# Changing a minibinder against a Vibrio LysM-like protein

The target is a LysM-like peptidoglycan-binding domain-containing protein from Vibrio.

Target sequence: MITGIAPSDISLTPLPQPKRIHYMVKVGDTLSGIFAQLVVPYSILQQILSVDLDHLQLDMIQPGEELELVMNDMGQLSRLIYRMSLVEKAIYTRENDGSFSYEFQEISGEWREILFSGEINGSFSVSARRVGLTSGQVANITQVMKDKIDFSRSLRAGDRFDIFVKQQYLGEHNTGNSEIKAISFKLAKGEVSAFLAEDGRFYDRAGNSLERSFNRYPVDKAYRRITSSYADF

Starting binder sequence: MEREREREEEREEDREEAKYLKMALYFLELIHNFFFESYDKYSPEEKEEYDEFADIIMLIRGELEEELEELEERMKR

Predicted complex (target, then binder):
């Protein structure tokens, strides 16, 4: 423990911090345009895209998503982070030999079952949003039920709906990932419903398949809020 | 061989279509959110006009989301 070095002999100069650039993807952006705007050489983009040929994550970049670029002390891009959701990101890291490596990180969230119940007051989309369904969930429900319900003309004020959903949470935060399990509308003329089966299709109560009614992760996660303090972690 | 070029050209076309669908979906969401956030301030006449419009937009969005999902599955092959 004993050295002749006093604490004041230790350098007090702050260590350089890597420069971090947070870029929110805009409508009409291209990766090459973004890299040019941020003064990152095109050759670096090509190296990253070469690695991404096996993963195809950067081909799916959307407005409202975030890119984080980390520059080393020499001003070279050391890391590109593509943040797809609160729980999913793709990381492209520059290695010592100048090549890039790929990593996908996913944080495990909890799936919770939620029943959204409501009453038609105005349009279905407004009524459903009022009880907490997202825009993407409303679109999915409307698509599933389009051959059973004329949403523009058949609903009356006071008609009821019940939507059974599994939603993913990270702590108290909704990640935007969800799966609609059951849909029920109680109309004056009777109940109209749809249920998600193991094959990923919706069926009515009689067991008839509803065409083109595949329920996957809604595109909501691709259109989540543009700015988030989580982008800093 | 031209087969590798043709396959890459088909993948490029799929990527372009997917990009176009995502842009359309983004604008539809913006339009819908704008109407939803303003809805309670509208007159009864304005609400009636927007109720029909909002549900039609949701039908279109649902169709486009389904197309995008099918396209993305194709691109993984």
């Amino acid at each position: 423990m004993i050295t002749g070095i006093a604490p004041s002999d230790i350098s007090l100069t702050p260590l350089p911090q890597p420069k971090r650039i947070h870029y929110m993807v805009k409508v009409g952006d291209t990766l090459s345009g973004i890299f040019a705007q941020l003064v990152v050489p095109y050759s670096i983009l090509q190296q990253i895209l070469s690695v991404d040929l096996d993963h195809l994550q950067l081909d799916m970049i959307q407005p409202g998503e975030e890119l984080e670029l980390v520059m080393n002390d020499m001003g070279q891009l050391s890391r590109l982070i593509y943040r797809m959701s609160l729980v999913e990101k793709a990381i492209y890291t520059r290695e010592n030999d100048g090549s890039f490596s790929y990593e996908f990180q996913e944080i495990s969230g909890e799936w919770r079952e939620i029943l959204f119940s409501g009453e038609i007051n105005g349009s279905f989309s407004v009524s459903a949003r009022r009880v907490g369904l997202t825009s993407g969930q409303v679109a999915n429900i409307t698509q599933v039920m389009k051959d059973k319900i004329d949403f523009s003309r058949s609903l009356r004020a006071g008609d009821r709906f019940d939507i059974f959903v599994k939603q993913q949470y990270l702590g108290e935060h909704n990640t935007g990932n969800s799966e609609i399990k059951a849909i029920s509308f109680k109309l004056a003329k009777g109940e109209v419903s749809a249920f998600l089966a193991e094959d990923g299709r919706f069926y009515d109560r009689a067991g008839n398949s509803l065409e083109r009614s595949f329920n996957r992760y809604p595109v909501d996660k691709a259109y989540r809020r543009i700015t988030s303090s989580y982008a800093d972690f | 061989m031209e087969r590798e070029r043709e396959r890459e050209e088909e993948r490029e076309e799929d990527r372009e279509e997917a990009k176009y669908l995502k842009m359309a979906l983004y604008f539809l969401e913006l339009i819908h959110n704008f109407f939803f956030e303003s809805y309670d301030k509208y007159s009864p006449e304005e609400k009636e006009e927007y109720d029909e419009f909002a549900d039609i937009i949701m039908l279109i969005r649902g169709e486009l989301e389904e197309e995008l999902e099918e396209l993305e599955e194709r691109m993984k092959r």

All structures and outcomes here are computed predictions, not measurements.

## Design 1: E73→R

Binder E73, in helix 2, has no lasting target contact. Predicted binding after E73→R is on par with that of the starting design, which remains the incumbent. The pose shifts, but arginine finds no steady partner either, which may explain why reversing the charge matters little.

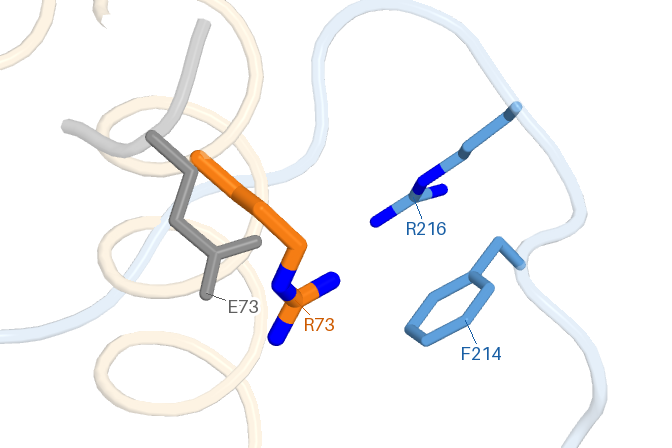
E73→R near target F214 and R216, with the old side chain gray, the new one orange and target residues blue. Each close-up shows one of several predicted models, with close polar atoms joined by dashes; the text counts only contacts that most of the models share.

## Design 2: A54→S

Binder A54, in helix 2, grazes target S123 and S125. Introducing A54→S is predicted to lower binding. The variant cannot be placed reliably; perhaps this spot accommodates a methyl group better than a polar hydroxyl.

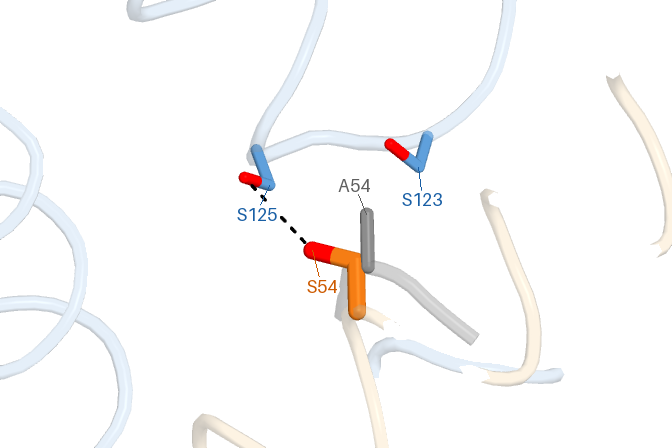
A54→S beside target S123 and S125.

## Design 3: L59→F

Binder L59, in helix 2, rests against target T142. If tested, L59→F is expected to come out behind the incumbent. Its pose is uncertain, but a rigid ring may fit poorly where leucine sits.

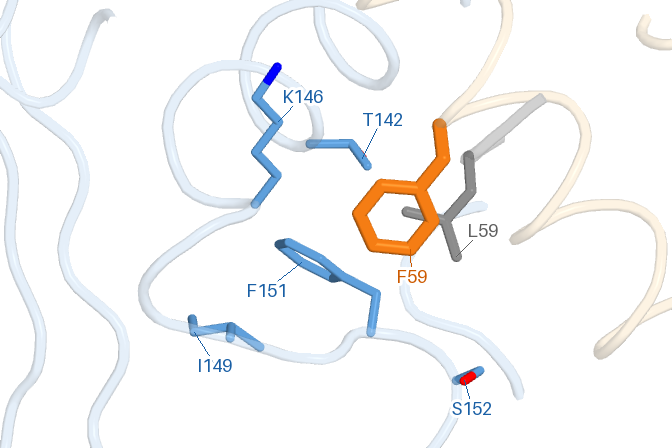
L59→F with target T142, K146 and F151.

## Design 4: L25→W

Binder L25, in helix 1, lacks a steady target partner. The predicted effect of L25→W on binding is neutral. The pose shifts, bringing binder D55 against target F124 and ending binder H32's packing against target S135. Tryptophan itself stays unengaged, so its bulk apparently adds nothing.

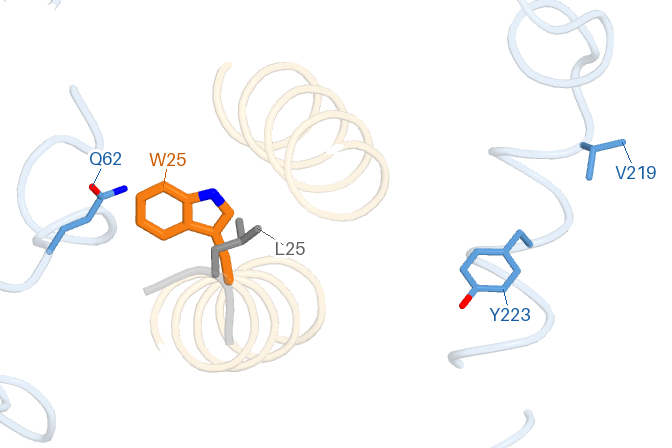
L25→W near target Q62, V219 and Y223.

## Design 5: L25→E

The same unengaged leucine now becomes an acid. In predicted binding, the L25→E variant is unchanged. In a shifted pose, binder Y26 meets target K221 and binder E72 forms a salt bridge with target R216. Glutamate, like tryptophan, finds no steady contact, suggesting a tolerant position in this incumbent.

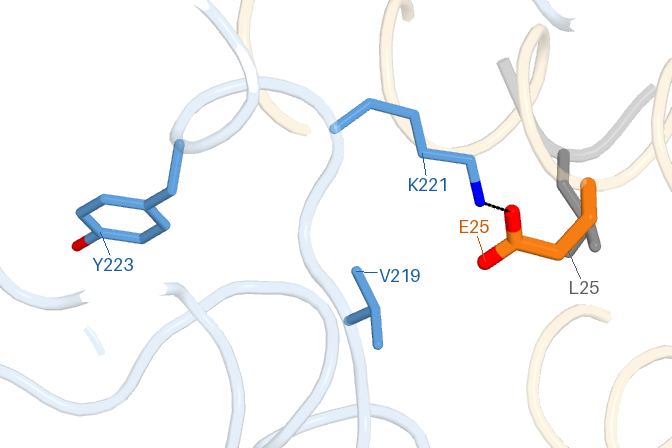
L25→E near target V219, K221 and Y223.

## Design 6: E65→M

Binder E65, in helix 2, only brushes target G136 and A139. The E65→M variant is predicted to bind more tightly than the incumbent, and replaces it.

Methionine lies against target F214. As the pose shifts, binder E66 also reaches that ring, while nearing the like charge of target E211, and binder R61 hydrogen-bonds to the backbone of target S135. A flexible, nonpolar side chain probably suits this aromatic patch better than a carboxylate, which is costly to strip of water.

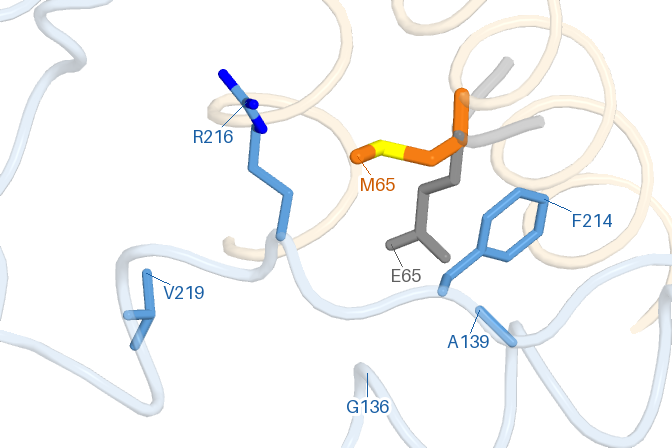
E65→M with target G136, A139 and F214.

## Design 7: R15→K + F36→A + E66→K

In helix 1, binder R15 forms a salt bridge with target D59, and F36 leans on target R129 and R130. In helix 2, E66 hydrogen-bonds to target Q143, touches F214 and lies near E211. Predicted binding after these changes is far worse than that of the incumbent. No dependable pose emerges. Lost aromatic packing or altered polar contacts could contribute, but no single change can be blamed.

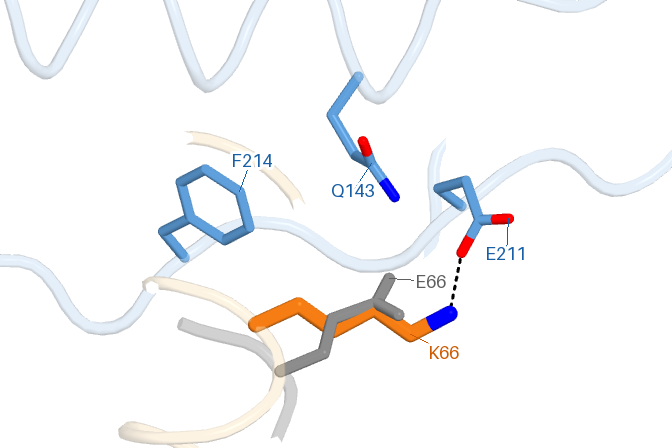
E66→K with target Q143, E211 and F214.

## Design 8: E29→K

Binder E29, in helix 1, touches target V219 and sits near the like charge of target D220. Introducing E29→K is expected to lower binding. Simple charge pairing would suggest the opposite, and without a reliable pose the contacts offer no explanation.

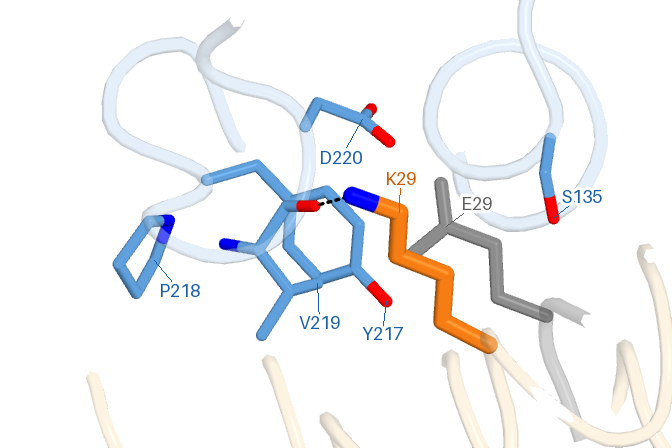
E29→K with target S135, V219 and D220.

## Design 9: M58→I + E69→R

In helix 2, binder M58 nestles against target V138, A139 and T142, while binder E69 pairs with target R212 and touches F214. If tested, this variant is predicted to fall behind the incumbent. Its placement is unresolved. Branched isoleucine may fit less well, or the new arginine may repel target R212; the effects are not separated.

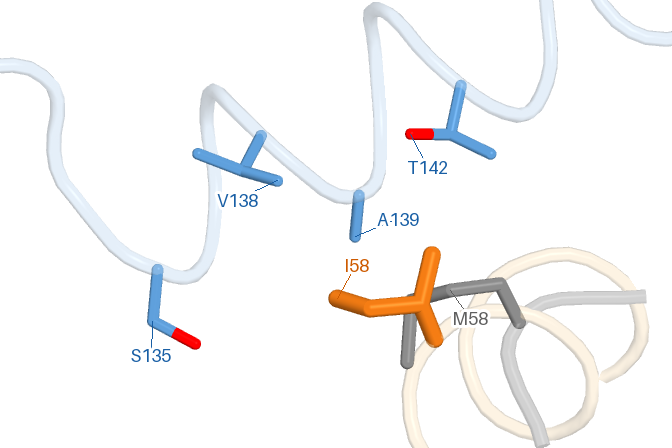
M58→I with target V138, A139 and T142.

## Design 10: D55→F

Binder D55, in helix 2, contacts target F151. The computed effect of D55→F on binding is strongly unfavorable, and no trustworthy pose results. In the starting design, this aspartate also hydrogen-bonds to the backbone of target S125, so the site may need a small polar group despite its aromatic neighbor.

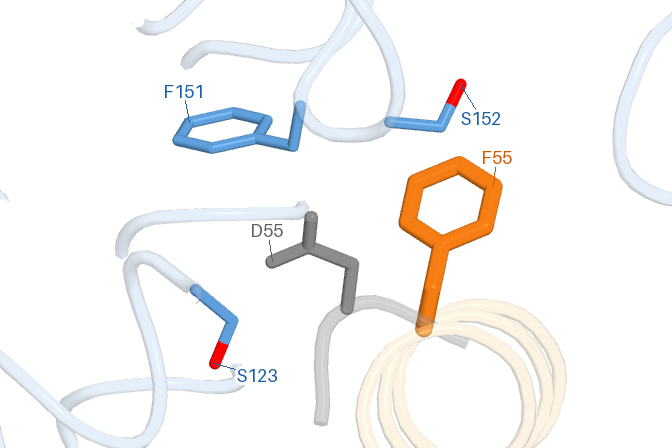
D55→F with target S123, F151 and S152.

## Design 11: E72→K

Binder E72, in helix 2, touches target M60 and forms a salt bridge with target R216. In predicted binding, the E72→K variant is greatly improved, and it becomes the incumbent.

Lysine itself holds no steady contact, but the pose shifts. Binder R15 leaves target D59 to hydrogen-bond to the backbone of target L53, and binder K22 leaves target Q62 and bonds to the backbone of target L56. The benefit may come from this repositioning, even at the price of a salt bridge.

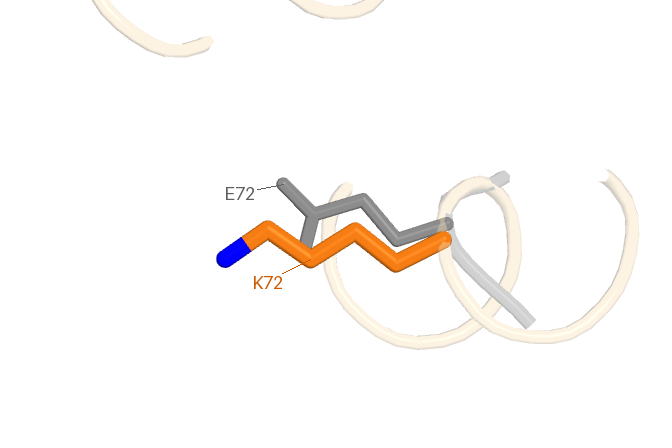
E72→K with the old binder laid onto the new pose and no target residue close enough to draw.

## Design 12: R15→K

Binder R15 now lies against target L53 and L56, hydrogen-bonding to the former's backbone. The R15→K variant is predicted to bind far less tightly than the incumbent. Lysine pairs with target D59, and in the shifted pose binder K22 loses its bonds to target D59 and L56. Charge alone seems insufficient here: arginine's reach and broad hydrogen-bonding group probably matter.

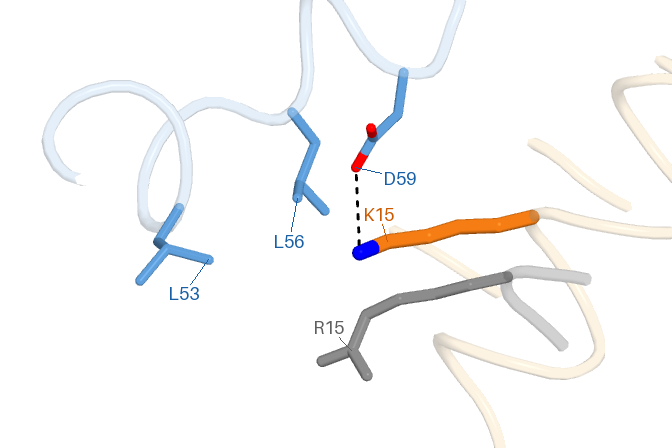
R15→K with target L53, L56 and D59.

## Design 13: K22→S + E37→D + M75→H

In helix 1, binder K22 bonds to the backbone of target L56, pairs with D59 and touches M60, while binder E37 has no steady partner. In helix 2, M75 rests on target L56. Predicted binding after these changes is better than that of the incumbent, and all three carry forward.

Binder S22 hydrogen-bonds to target Q62, and binder D37 stays free. Binder H75 hydrogen-bonds to target D59 and lies against M60. The pose shifts, returning binder R15 to target D59 and setting binder A18 against target M60. The new polar network may fit better, but the credit belongs to the set.

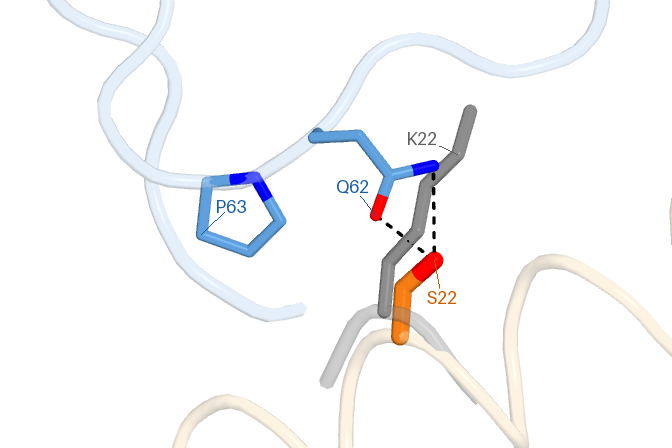
K22→S near target Q62 and P63, with the old binder laid onto the new pose.

## Design 14: R61→M + E63→S

In helix 2, binder R61 hydrogen-bonds to target S135 and touches A139, while binder E63 forms a salt bridge with target K146. Introducing both changes is predicted to raise binding, giving a new incumbent.

Binder M61 lies against target A139 and V219, and the backbone of binder S63 bonds to target Q143. Binder L25 now meets target P218 and V219, and binder R11 reaches target L53. Broader nonpolar packing plausibly outweighs the lost polar bonds, though neither change is tried alone.

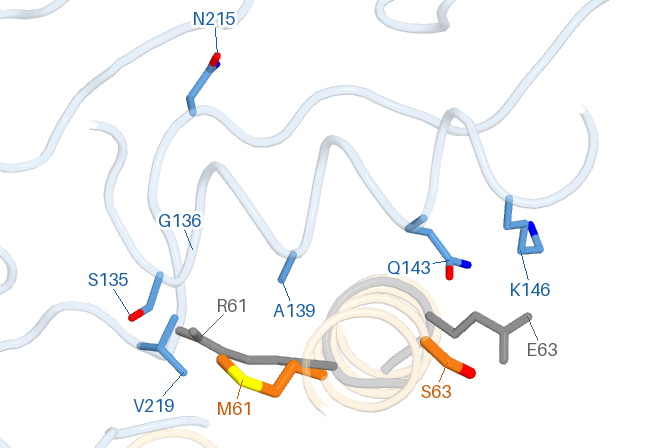
R61→M + E63→S with target S135, A139, Q143, K146 and V219.

## Design 15: F27→I + E66→M + L68→F

Binder F27, in helix 1, touches target V27. In helix 2, E66 pairs with target R212 near E211, and binder L68 touches target P218. If tested, this variant is expected to come out level with the incumbent, which stays.

Isoleucine loses the contact, methionine spreads over target Q143, E211, R212 and F214, and phenylalanine touches target Q62 and P218. Binder S22 loses its hydrogen bond to target Q62. Gains and losses may cancel.

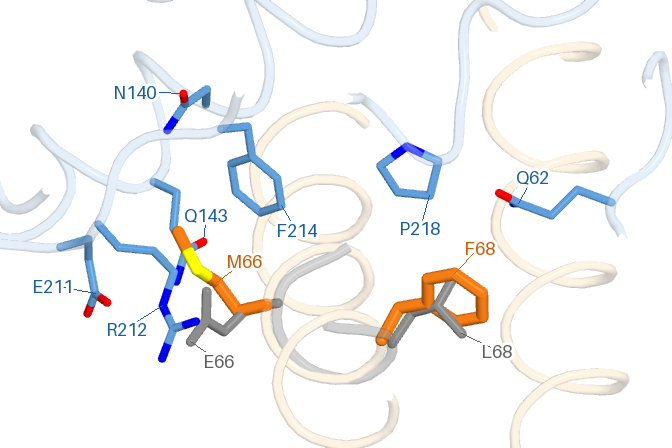
E66→M + L68→F with target Q62, Q143, R212, F214 and P218.

## Design 16: G62→L + K72→R

In helix 2, binder G62 skims target A139 and Q143, and binder K72 now rests on target M60. The predicted effect of the pair on binding is strongly unfavorable.

Leucine presses against target A139 and T142, and arginine meets target Q62. The pose shifts, separating binder L25, Y26 and E29 from target P218, P63 and S135, respectively. Leucine may wedge apart a close approach, although the arginine could also be responsible.

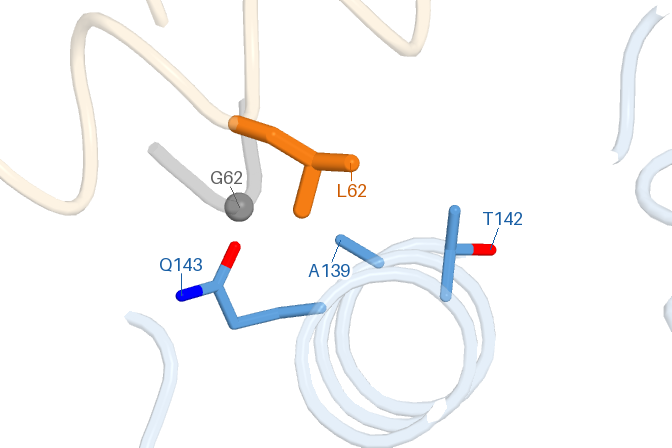
G62→L with target A139, T142 and Q143.

## Design 17: S63→A

Binder S63 hydrogen-bonds to target Q143 through its backbone. In modelled binding, the S63→A variant is unchanged, so serine stays. Alanine makes the same backbone bond, suggesting that the hydroxyl is dispensable.

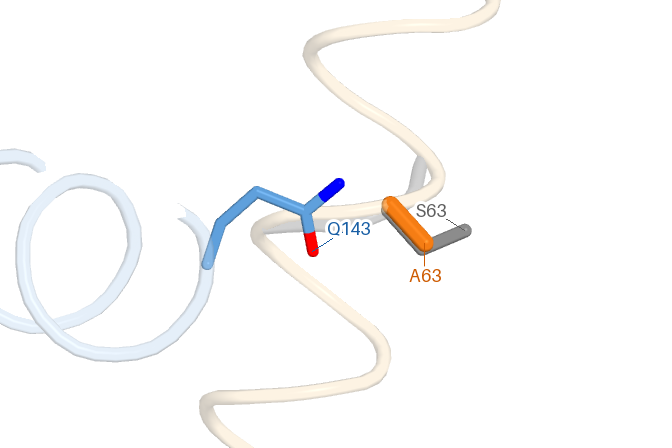
S63→A beside target Q143.

## Design 18: M61→R + K72→R

Binder M61 contacts target A139 and V219, and binder K72 contacts target M60. The doubly changed variant is predicted to bind far less tightly than the incumbent.

Binder R61 regains its hydrogen bonds to target S135, and binder R72 touches target M60 and Y217, but binder L25 loses target P218 and V219. Disrupted nonpolar packing is a plausible cause. However, K72→R also appears in design 16 and could contribute to both losses.

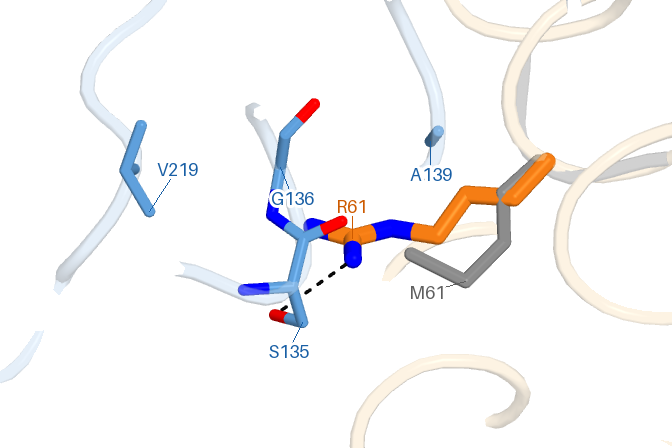
M61→R with target S135, G136, A139 and V219.

## The resulting binder

The overall best is design 14, which carries K22→S + E37→D + R61→M + E63→S + E65→M + E72→K + M75→H. It is predicted to bind far better than the start, with a confidently modelled interface.

Final sequence: MEREREREEEREEDREEAKYLSMALYFLELIHNFFFDSYDKYSPEEKEEYDEFADIIMLIMGSLMEELEELKERHKR

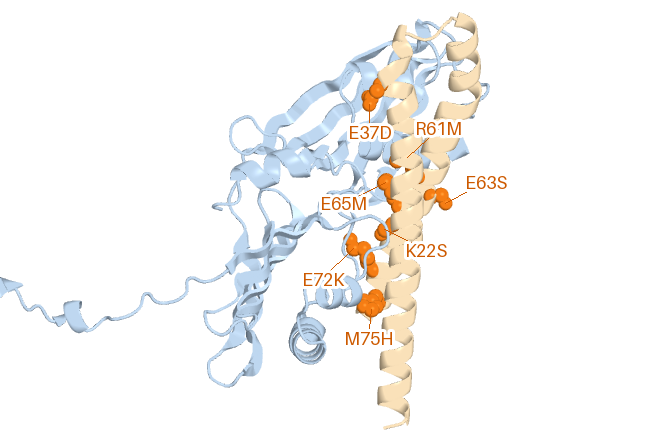
The whole final complex, with the target pale blue, the binder pale orange and side chains that differ from the start as orange spheres.

## What this target wants from a binder

The predictions favor a nonpolar center on helix 2. Binder M58, L59, M61 and M65, helped by L25 and L68, cover target V138, A139, T142, F214, P218 and V219. Flexible methionine appears well suited, with the cleanest evidence at position 65. A small residue suffices at binder position 63, which bonds through its backbone.

Around this center, the favored design uses polar contacts. Binder D55 bonds to target F124 and S125, binder R15 and H75 engage target D59, and binder S22 reaches target Q62. Binder H32, N33 and F36 meet target R129, though their individual worth is untested. At binder position 72, lysine is strongly favored over glutamate, possibly through its effect on the pose.

The predictions argue against phenylalanine at binder positions 55 and 59, serine at 54, and lysine at 15 or 29. Alanine at 36, isoleucine at 58, leucine at 62, lysine at 66 and arginine at 61, 69 or 72 also deserve caution, though they lose only in combination with other changes.